Side-chain substitutions in a minibinder for very-short-patch-repair endonuclease

The target, very-short-patch-repair endonuclease from Thermoactinomycetaceae: MKRNNESWLVQQFRKWLNKQDRETKHNVVSKIRIGKQIIRWIKLPSLALRFIQEQIKRGYFPLLDKNMFKTESPLERAMYYDLRRVYRKEEIIPQYPIEDFWADFALPQYMLMIELDGVTYHQDKRRDQIRDAIIRKHGWTVMRFPTWLIEKKPGEAIRRVVKFTQRASESQSLDQTERKPNEAL

The starting binder, 65 residues long: MSEFDRDREENAERFARFLVEVLRLDDGGPDSPDARVARLFLAIYLRHYPTAKGPVRRALRRLLR

Co-folded model of the target and the binder:
Amino acid sequence: MKRNNESWLVQQFRKWLNKQDRETKHNVVSKIRIGKQIIRWIKLPSLALRFIQEQIKRGYFPLLDKNMFKTESPLERAMYYDLRRVYRKEEIIPQYPIEDFWADFALPQYMLMIELDGVTYHQDKRRDQIRDAIIRKHGWTVMRFPTWLIEKKPGEAIRRVVKFTQRASESQSLDQTERKPNEAL
Amino acid sequence: MSEFDRDREENAERFARFLVEVLRLDDGGPDSPDARVARLFLAIYLRHYPTAKGPVRRALRRLLR
Repeated sequence: MKRNNESWLVQQFRKWLNKQDRETKHNVVSKIRIGKQIIRWIKLPSLALRFIQEQIKRGYFPLLDKNMFKTESPLERAMYYDLRRVYRKEEIIPQYPIEDFWADFALPQYMLMIELDGVTYHQDKRRDQIRDAIIRKHGWTVMRFPTWLIEKKPGEAIRRVVKFTQRASESQSLDQTERKPNEAL
Repeated sequence: MSEFDRDREENAERFARFLVEVLRLDDGGPDSPDARVARLFLAIYLRHYPTAKGPVRRALRRLLR
């Protein structure tokens, strides 16, 4: 089957090459290989740089983000990655301390804590209820995500976070717009 | 599929093209120096973005057919 994406000149060159003796064929192939490698070395830095720049602009390559190094597990890093696509670095605090434990993430502007629950054989429901009560006493909302959700449906987890913060922002805006101007000027 | 998962698929296509077209993942066979570098870069990338594993694998299957 003929390769339609090759130029006619390349096809003629291949036919000529296949007719040559072993020594000539080897010498030509060797020179072509060296030339291809030189071209590759010239192009590679610029292509790699363009790819990295594109990734940074799209938010897919948060180099030198200190928060990325504060995450403790691969799934926490994946969640941080998704959060950074929506929220600024300053809006997200990984490993947020509250009393005697640490939330995986906090978004203080929205009073939201995010917990990634591991696969466990045994959970102390009383301890979780005490933790939730402490968090709520300080005015926070807690969203808990099982690890299977982050692994299988990571977009659903971030969608739920975005839905919560949008509702919180709308409530703040409505409170502001419901205030009436003072008529006593 | 959520818009975040679609965006992840689109970016995985860009990464897979970088692996194949720039790093030459399929050039010179599985044990070539180029393929080893490309697989190392892939491993580092997936260590940071494990949820990209499925999307990247699917994109590579399309490109390496």

The site is mostly helical and mixes nonpolar side chains with charged ones, many of them arginines. The binder's first helix runs across target residues that include L47, F51, Y60, D82 and I158. Its second helix lies near the target's R40 and R77, and the start of its third meets the target's P74, A78 and P154. All structures and effects described here are computed predictions, plausible but unverified by measurement.

Each candidate is made from, and compared with, the parent sequence, meaning the best design so far.

According to the prediction, R47E makes the binder much worse at holding the target. In the parent sequence, R47 of the second helix sits near the target's R77, pairing two positive charges. Glutamate might be expected to turn that repulsion into attraction, yet the candidate has no reliable placement on the target. The contacts do not explain why, and R47 stays.

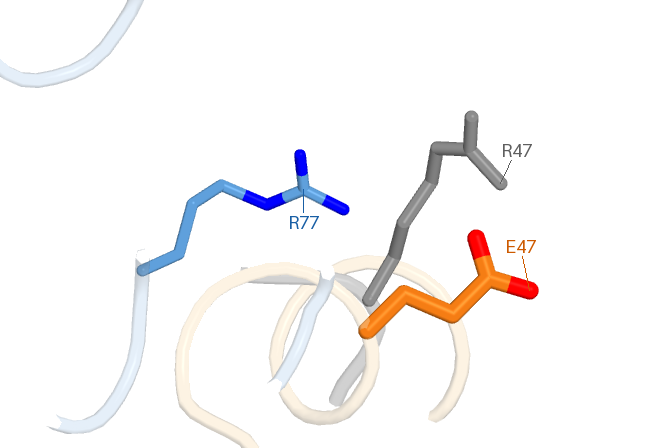
R47E near target R77, with the candidate laid onto the parent's pose, the old side chain in gray, the new one in orange and the target residue in blue. Dashes in these pictures mark polar contacts in a single prediction; a bond that most other predictions lack is treated as absent in the text.

With F15E, the binder is predicted to bind far more weakly than the parent sequence. F15, in the first helix, rests against the target's F51, whereas the glutamate candidate finds no dependable bound arrangement. Replacing an aromatic contact with a charge that prefers water is probably costly. F15 is kept.

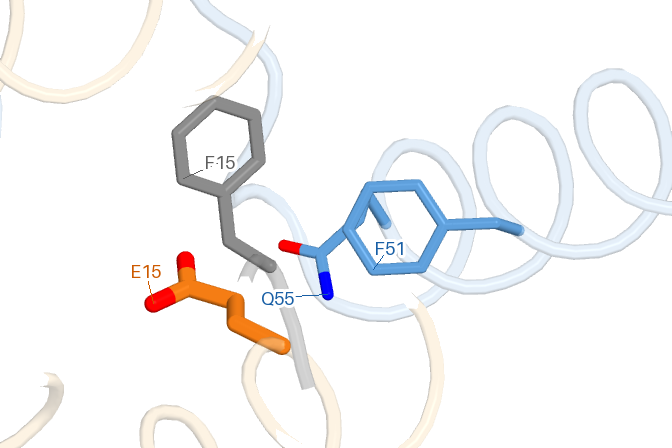
F15E, shown with target residues F51 and Q55.

Set against the parent sequence, the H48F candidate binds tighter in the model. At the end of the second helix, histidine only grazes the target's R77, while phenylalanine settles against the target's P62, L63, M68 and F69. A nonpolar ring plausibly suits this hydrophobic patch better than a polar one. Along the first helix, binder F18 and E21 gain contact with target L47, and binder V22 moves from target L47 to L44, giving up its backbone hydrogen bond to target R40. H48F is carried forward.

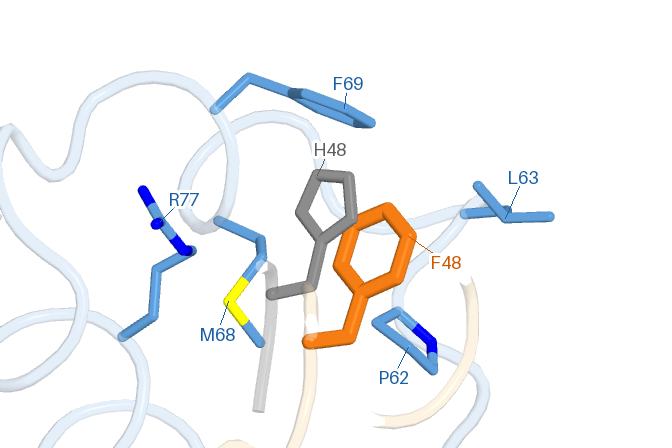
H48F, shown with target residues P62, L63, M68, F69 and R77.

The F18L substitution is expected to leave this binder far less able to bind the target. F18, in the first helix, covers the target's L47, A48 and F51, and with leucine there the binder cannot be placed with confidence. Leucine is still hydrophobic but is smaller, so this particular parent may depend on the ring's broader coverage. The substitution is dropped.

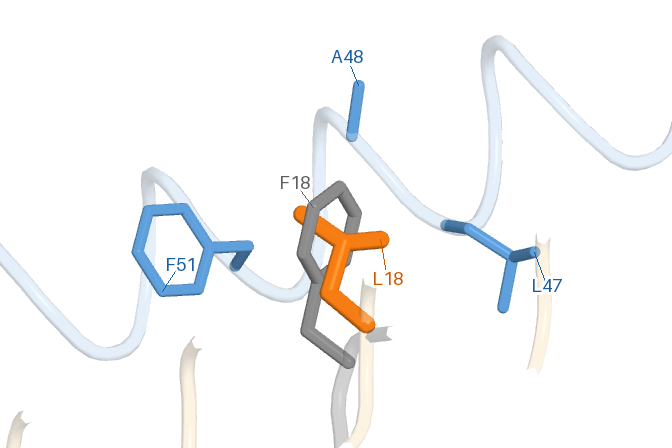
F18L, shown with target residues L47, A48 and F51.

Applied to the parent sequence, R47H is predicted to be roughly neutral for binding. Like arginine in this parent, histidine lies against the target's R77 and makes a backbone hydrogen bond to it. Being mostly uncharged, it also removes the pairing of like charges, but that brings no clear gain here. The parent sequence is unchanged.

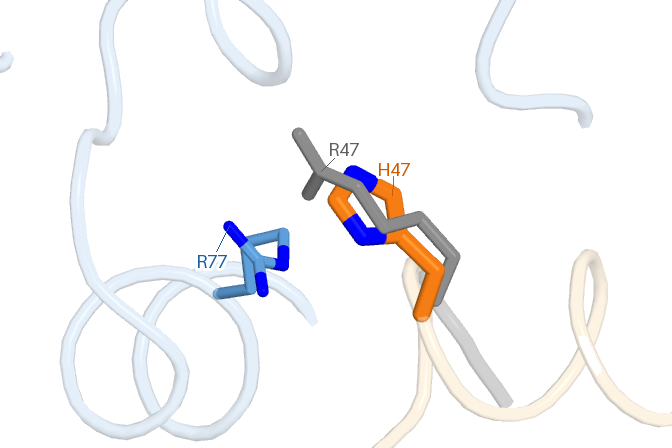
R47H, shown with target residue R77.

Owing to D5W, the modelled complex weakens greatly. D5, early in the first helix, hydrogen-bonds to the backbone of the target's G155. Tryptophan instead leans on target P154, and binder T51 loses its own contact with that proline. A small hydrogen-bond acceptor seems to fit here better than a bulky ring, and D5 remains.

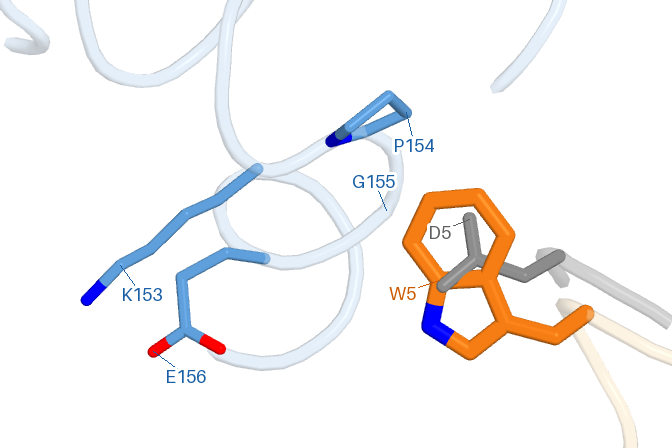
D5W, shown with target residues K153, P154, G155 and E156.

Together, F18Y and P33M are predicted to make the binder much worse at holding the target. Tyrosine keeps the contact with target F51 but loses L47 and A48, perhaps because its hydroxyl suits that nonpolar surface poorly. In the second helix, P33 only brushes target R40, while methionine reaches target W41. Binder E21 and L25 lose contacts around the target's K43, L44 and L47, and gains such as a hydrogen bond from binder Y45 to target Q55 evidently do not compensate. The loss cannot be assigned to either substitution alone, and neither is kept.

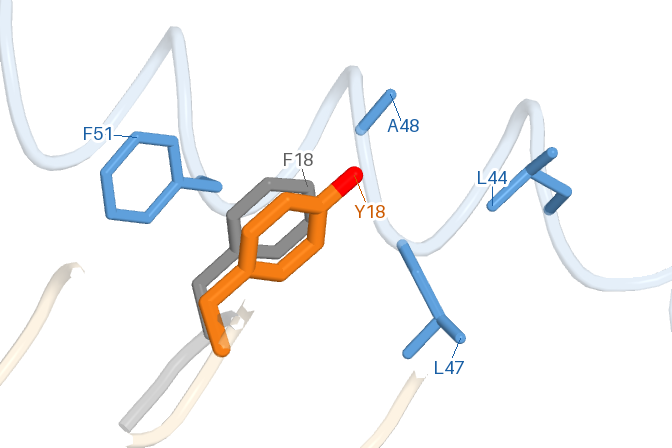
F18Y, shown with target residues L44, L47, A48 and F51.

The F4D candidate is computed to bind far more weakly than the parent sequence. F4, near the start of the first helix, sits against the target's V86 and I158, while aspartate finds no lasting partner. The binder shifts, gaining a salt bridge from its D5 to target R159 but losing contacts that include its F48 with target M68 and its T51 with target P154. This suggests that F4 is a hydrophobic anchor that helps position the whole binder. It is retained.

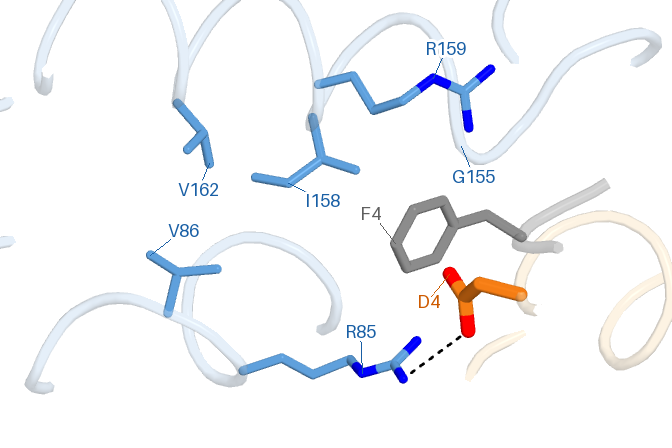
F4D, shown with target residues R85, V86, G155, I158, R159 and V162.

The candidate with D5Y and P33E, compared with the parent sequence, has much weaker predicted binding. Glutamate replaces proline's glancing contact with target R40 with a hydrogen bond to target Q37. Tyrosine behaves like tryptophan at position 5: it trades the hydrogen bond to target G155 for contact with target P154, which binder T51 then loses. The resemblance casts suspicion on D5Y, although the pair does not separate the two effects. Both are dropped.

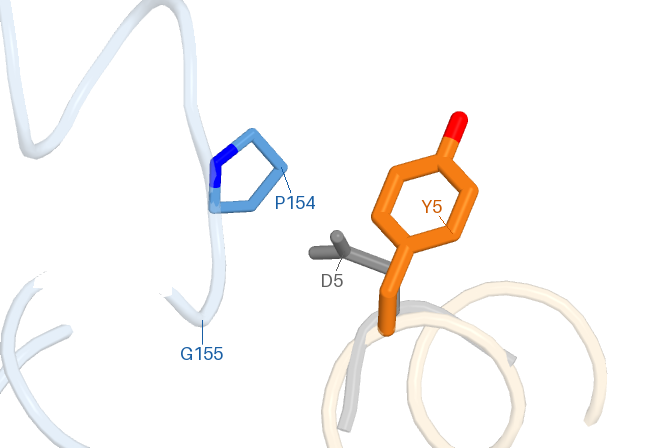
D5Y, shown with target residues P154 and G155.

The S2T and D34A pair is expected to leave the binder better able to bind the target. In the binder's opening loop, serine only skims the target's G155 and R159, whereas threonine rests on G155. In the second helix, alanine gives up aspartate's salt bridge with target R40 and lies against target W41. Binder D27 now pairs with R40, and binder L25 trades target K43 and L47 for packing and a backbone hydrogen bond with W41. Binder V22 also leaves target L44. The rearrangement around W41 may explain the gain, but either substitution could contribute. Both are carried forward.

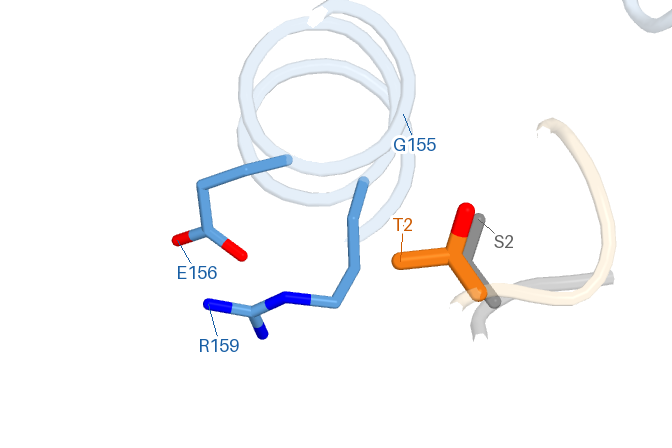
S2T, shown with target residues G155, E156 and R159.

Applied to the new parent sequence, F48E strongly disfavors binding in the model. Phenylalanine touches the target's P62, L63, M68 and F69, and glutamate keeps only P62. Nearby, binder P50 loses contact with target A78. As with histidine, the likely problem is a polar side chain facing a hydrophobic patch. F48 stays.

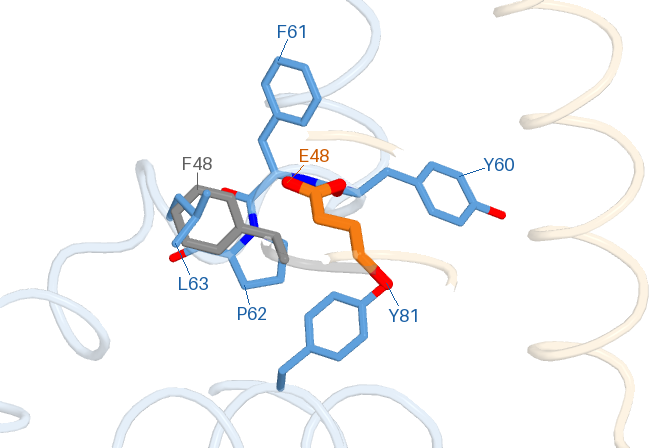
F48E, with the parent laid onto the candidate's pose, beside target residues Y60, F61, P62, L63 and Y81.

With F41D, the predicted complex weakens sharply. F41, in the second helix, contacts the target's L44, and the aspartate candidate has no convincing bound position. A short, charged side chain probably cannot replace that nonpolar contact and may also destabilize the helix. F41 is kept.

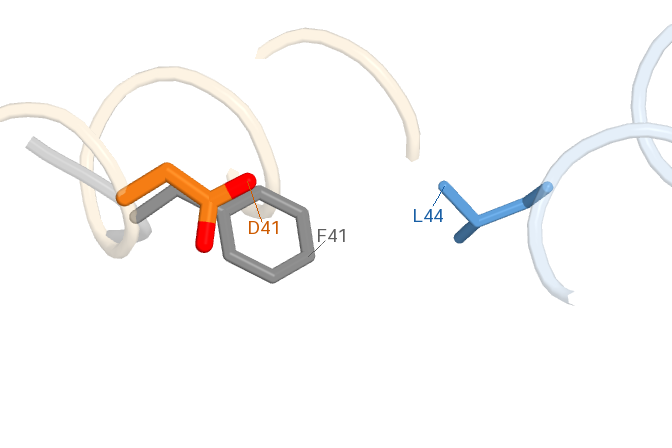
F41D, with the candidate laid onto the parent's pose, beside target residue L44.

According to the prediction, combining R8M and N11F in the first helix makes the binder much worse at holding the target. R8 forms a salt bridge with target D82 and touches target P154, while methionine contacts target Y81 instead. N11 hydrogen-bonds to target Q55 and lies against target Y60, and phenylalanine touches both without the bond. Binder D5 also loses its hydrogen bond to target G155. Nonpolar contact apparently cannot replace these polar links, though each substitution's share is unknown. Neither is adopted.

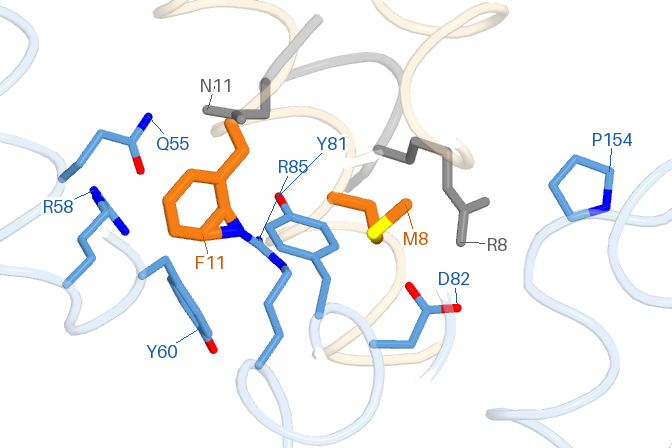
R8M and N11F, shown with target residues Q55, R58, Y60, Y81, D82, R85 and P154.

R47H is evaluated again, now alongside S2T and D34A, and this binder is predicted to bind more strongly than the parent sequence. Histidine again preserves the packing and backbone hydrogen bond with target R77 while removing the like-charge pairing. Reduced repulsion may help, but the same local change is neutral in the earlier parent, so these contacts do not explain the difference. R47H is carried forward.

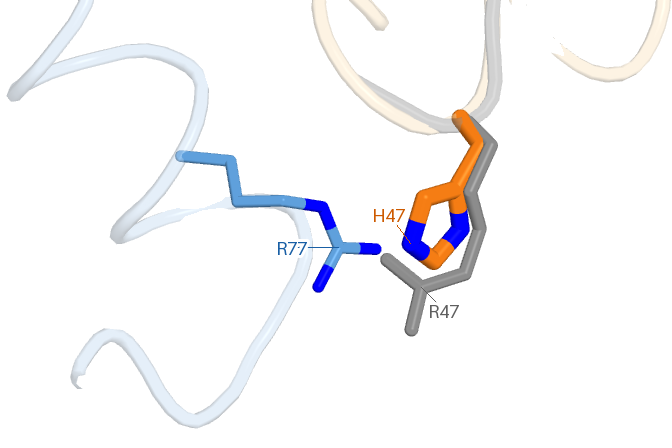
R47H, shown beside target residue R77.

When F18L is set against the updated parent sequence, the two are predicted to bind about equally. Leucine holds on to the target's L47 and F51 but loses A48. Elsewhere, binder N11, V37 and Y45 gain contacts with target R58, L44 and F51, respectively. The substitutions adopted since the earlier F18L candidate may make the interface less dependent on the ring. With no clear gain, F18 stays.

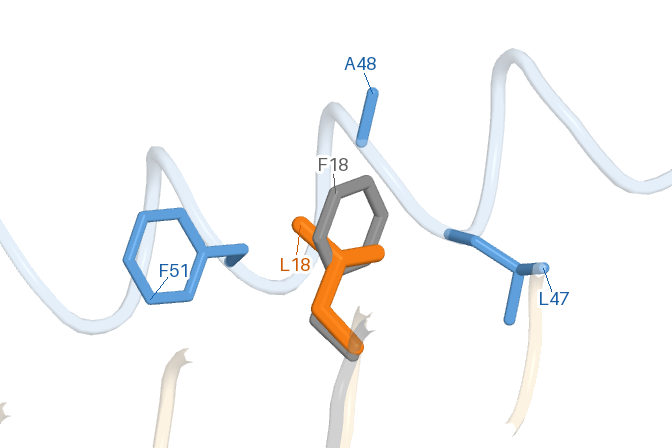
F18L, shown beside target residues L47, A48 and F51.

Pairing F18L with A43P is expected to leave the binder far less able to bind the target. In the parent sequence, F18 covers target L47, A48 and F51, and A43 has no persistent target contact. The candidate cannot be placed reliably. Because this parent tolerates F18L alone, the added proline is the likely cause, by itself or in combination. Proline lacks the backbone amide hydrogen that helices rely on, so it probably distorts the second helix between binder F41 and F48. Neither substitution is kept.

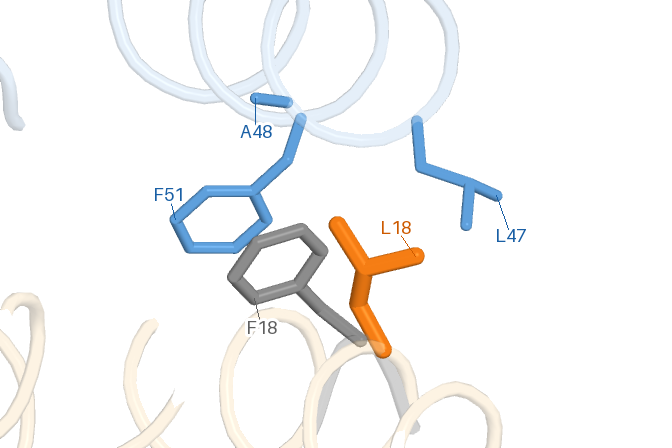
F18L, with the candidate laid onto the parent's pose, beside target residues L47, A48 and F51.

The best design overall carries S2T, D34A, R47H and H48F. It is predicted to bind far better than the starting binder, and its interface is modelled with confidence.

Its sequence: MTEFDRDREENAERFARFLVEVLRLDDGGPDSPAARVARLFLAIYLHFYPTAKGPVRRALRRLLR

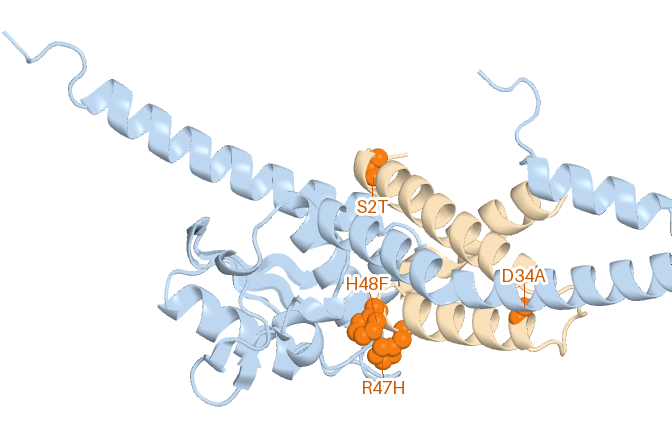
The whole final complex, with the target in pale blue, the binder in pale orange and the side chains that differ from the start as orange spheres.

Against this target, the predictions favor hydrophobic anchors spread along the binder: F4 on the target's V86 and I158, F15 on its F51, F41 on its L44, and F48 on its P62, M68 and F69. Binder position 18 suits a nonpolar side chain facing target L47 and F51, with phenylalanine more dependable than leucine. The favored designs also keep polar links from binder D5 to the target's G155 backbone, from R8 to its D82, and from N11 to its Q55. Threonine at binder position 2 and alanine at 34 are favored as a pair, and with them in place, so is histidine at 47, beside target R77.

The predictions argue against acidic residues at binder positions 4, 15, 41 and 48, and even at 47, where the neighboring target arginine seems to invite one. They also disfavor bulky rings at position 5, making positions 8 and 11 both nonpolar, and, most likely, proline in the middle of the second helix.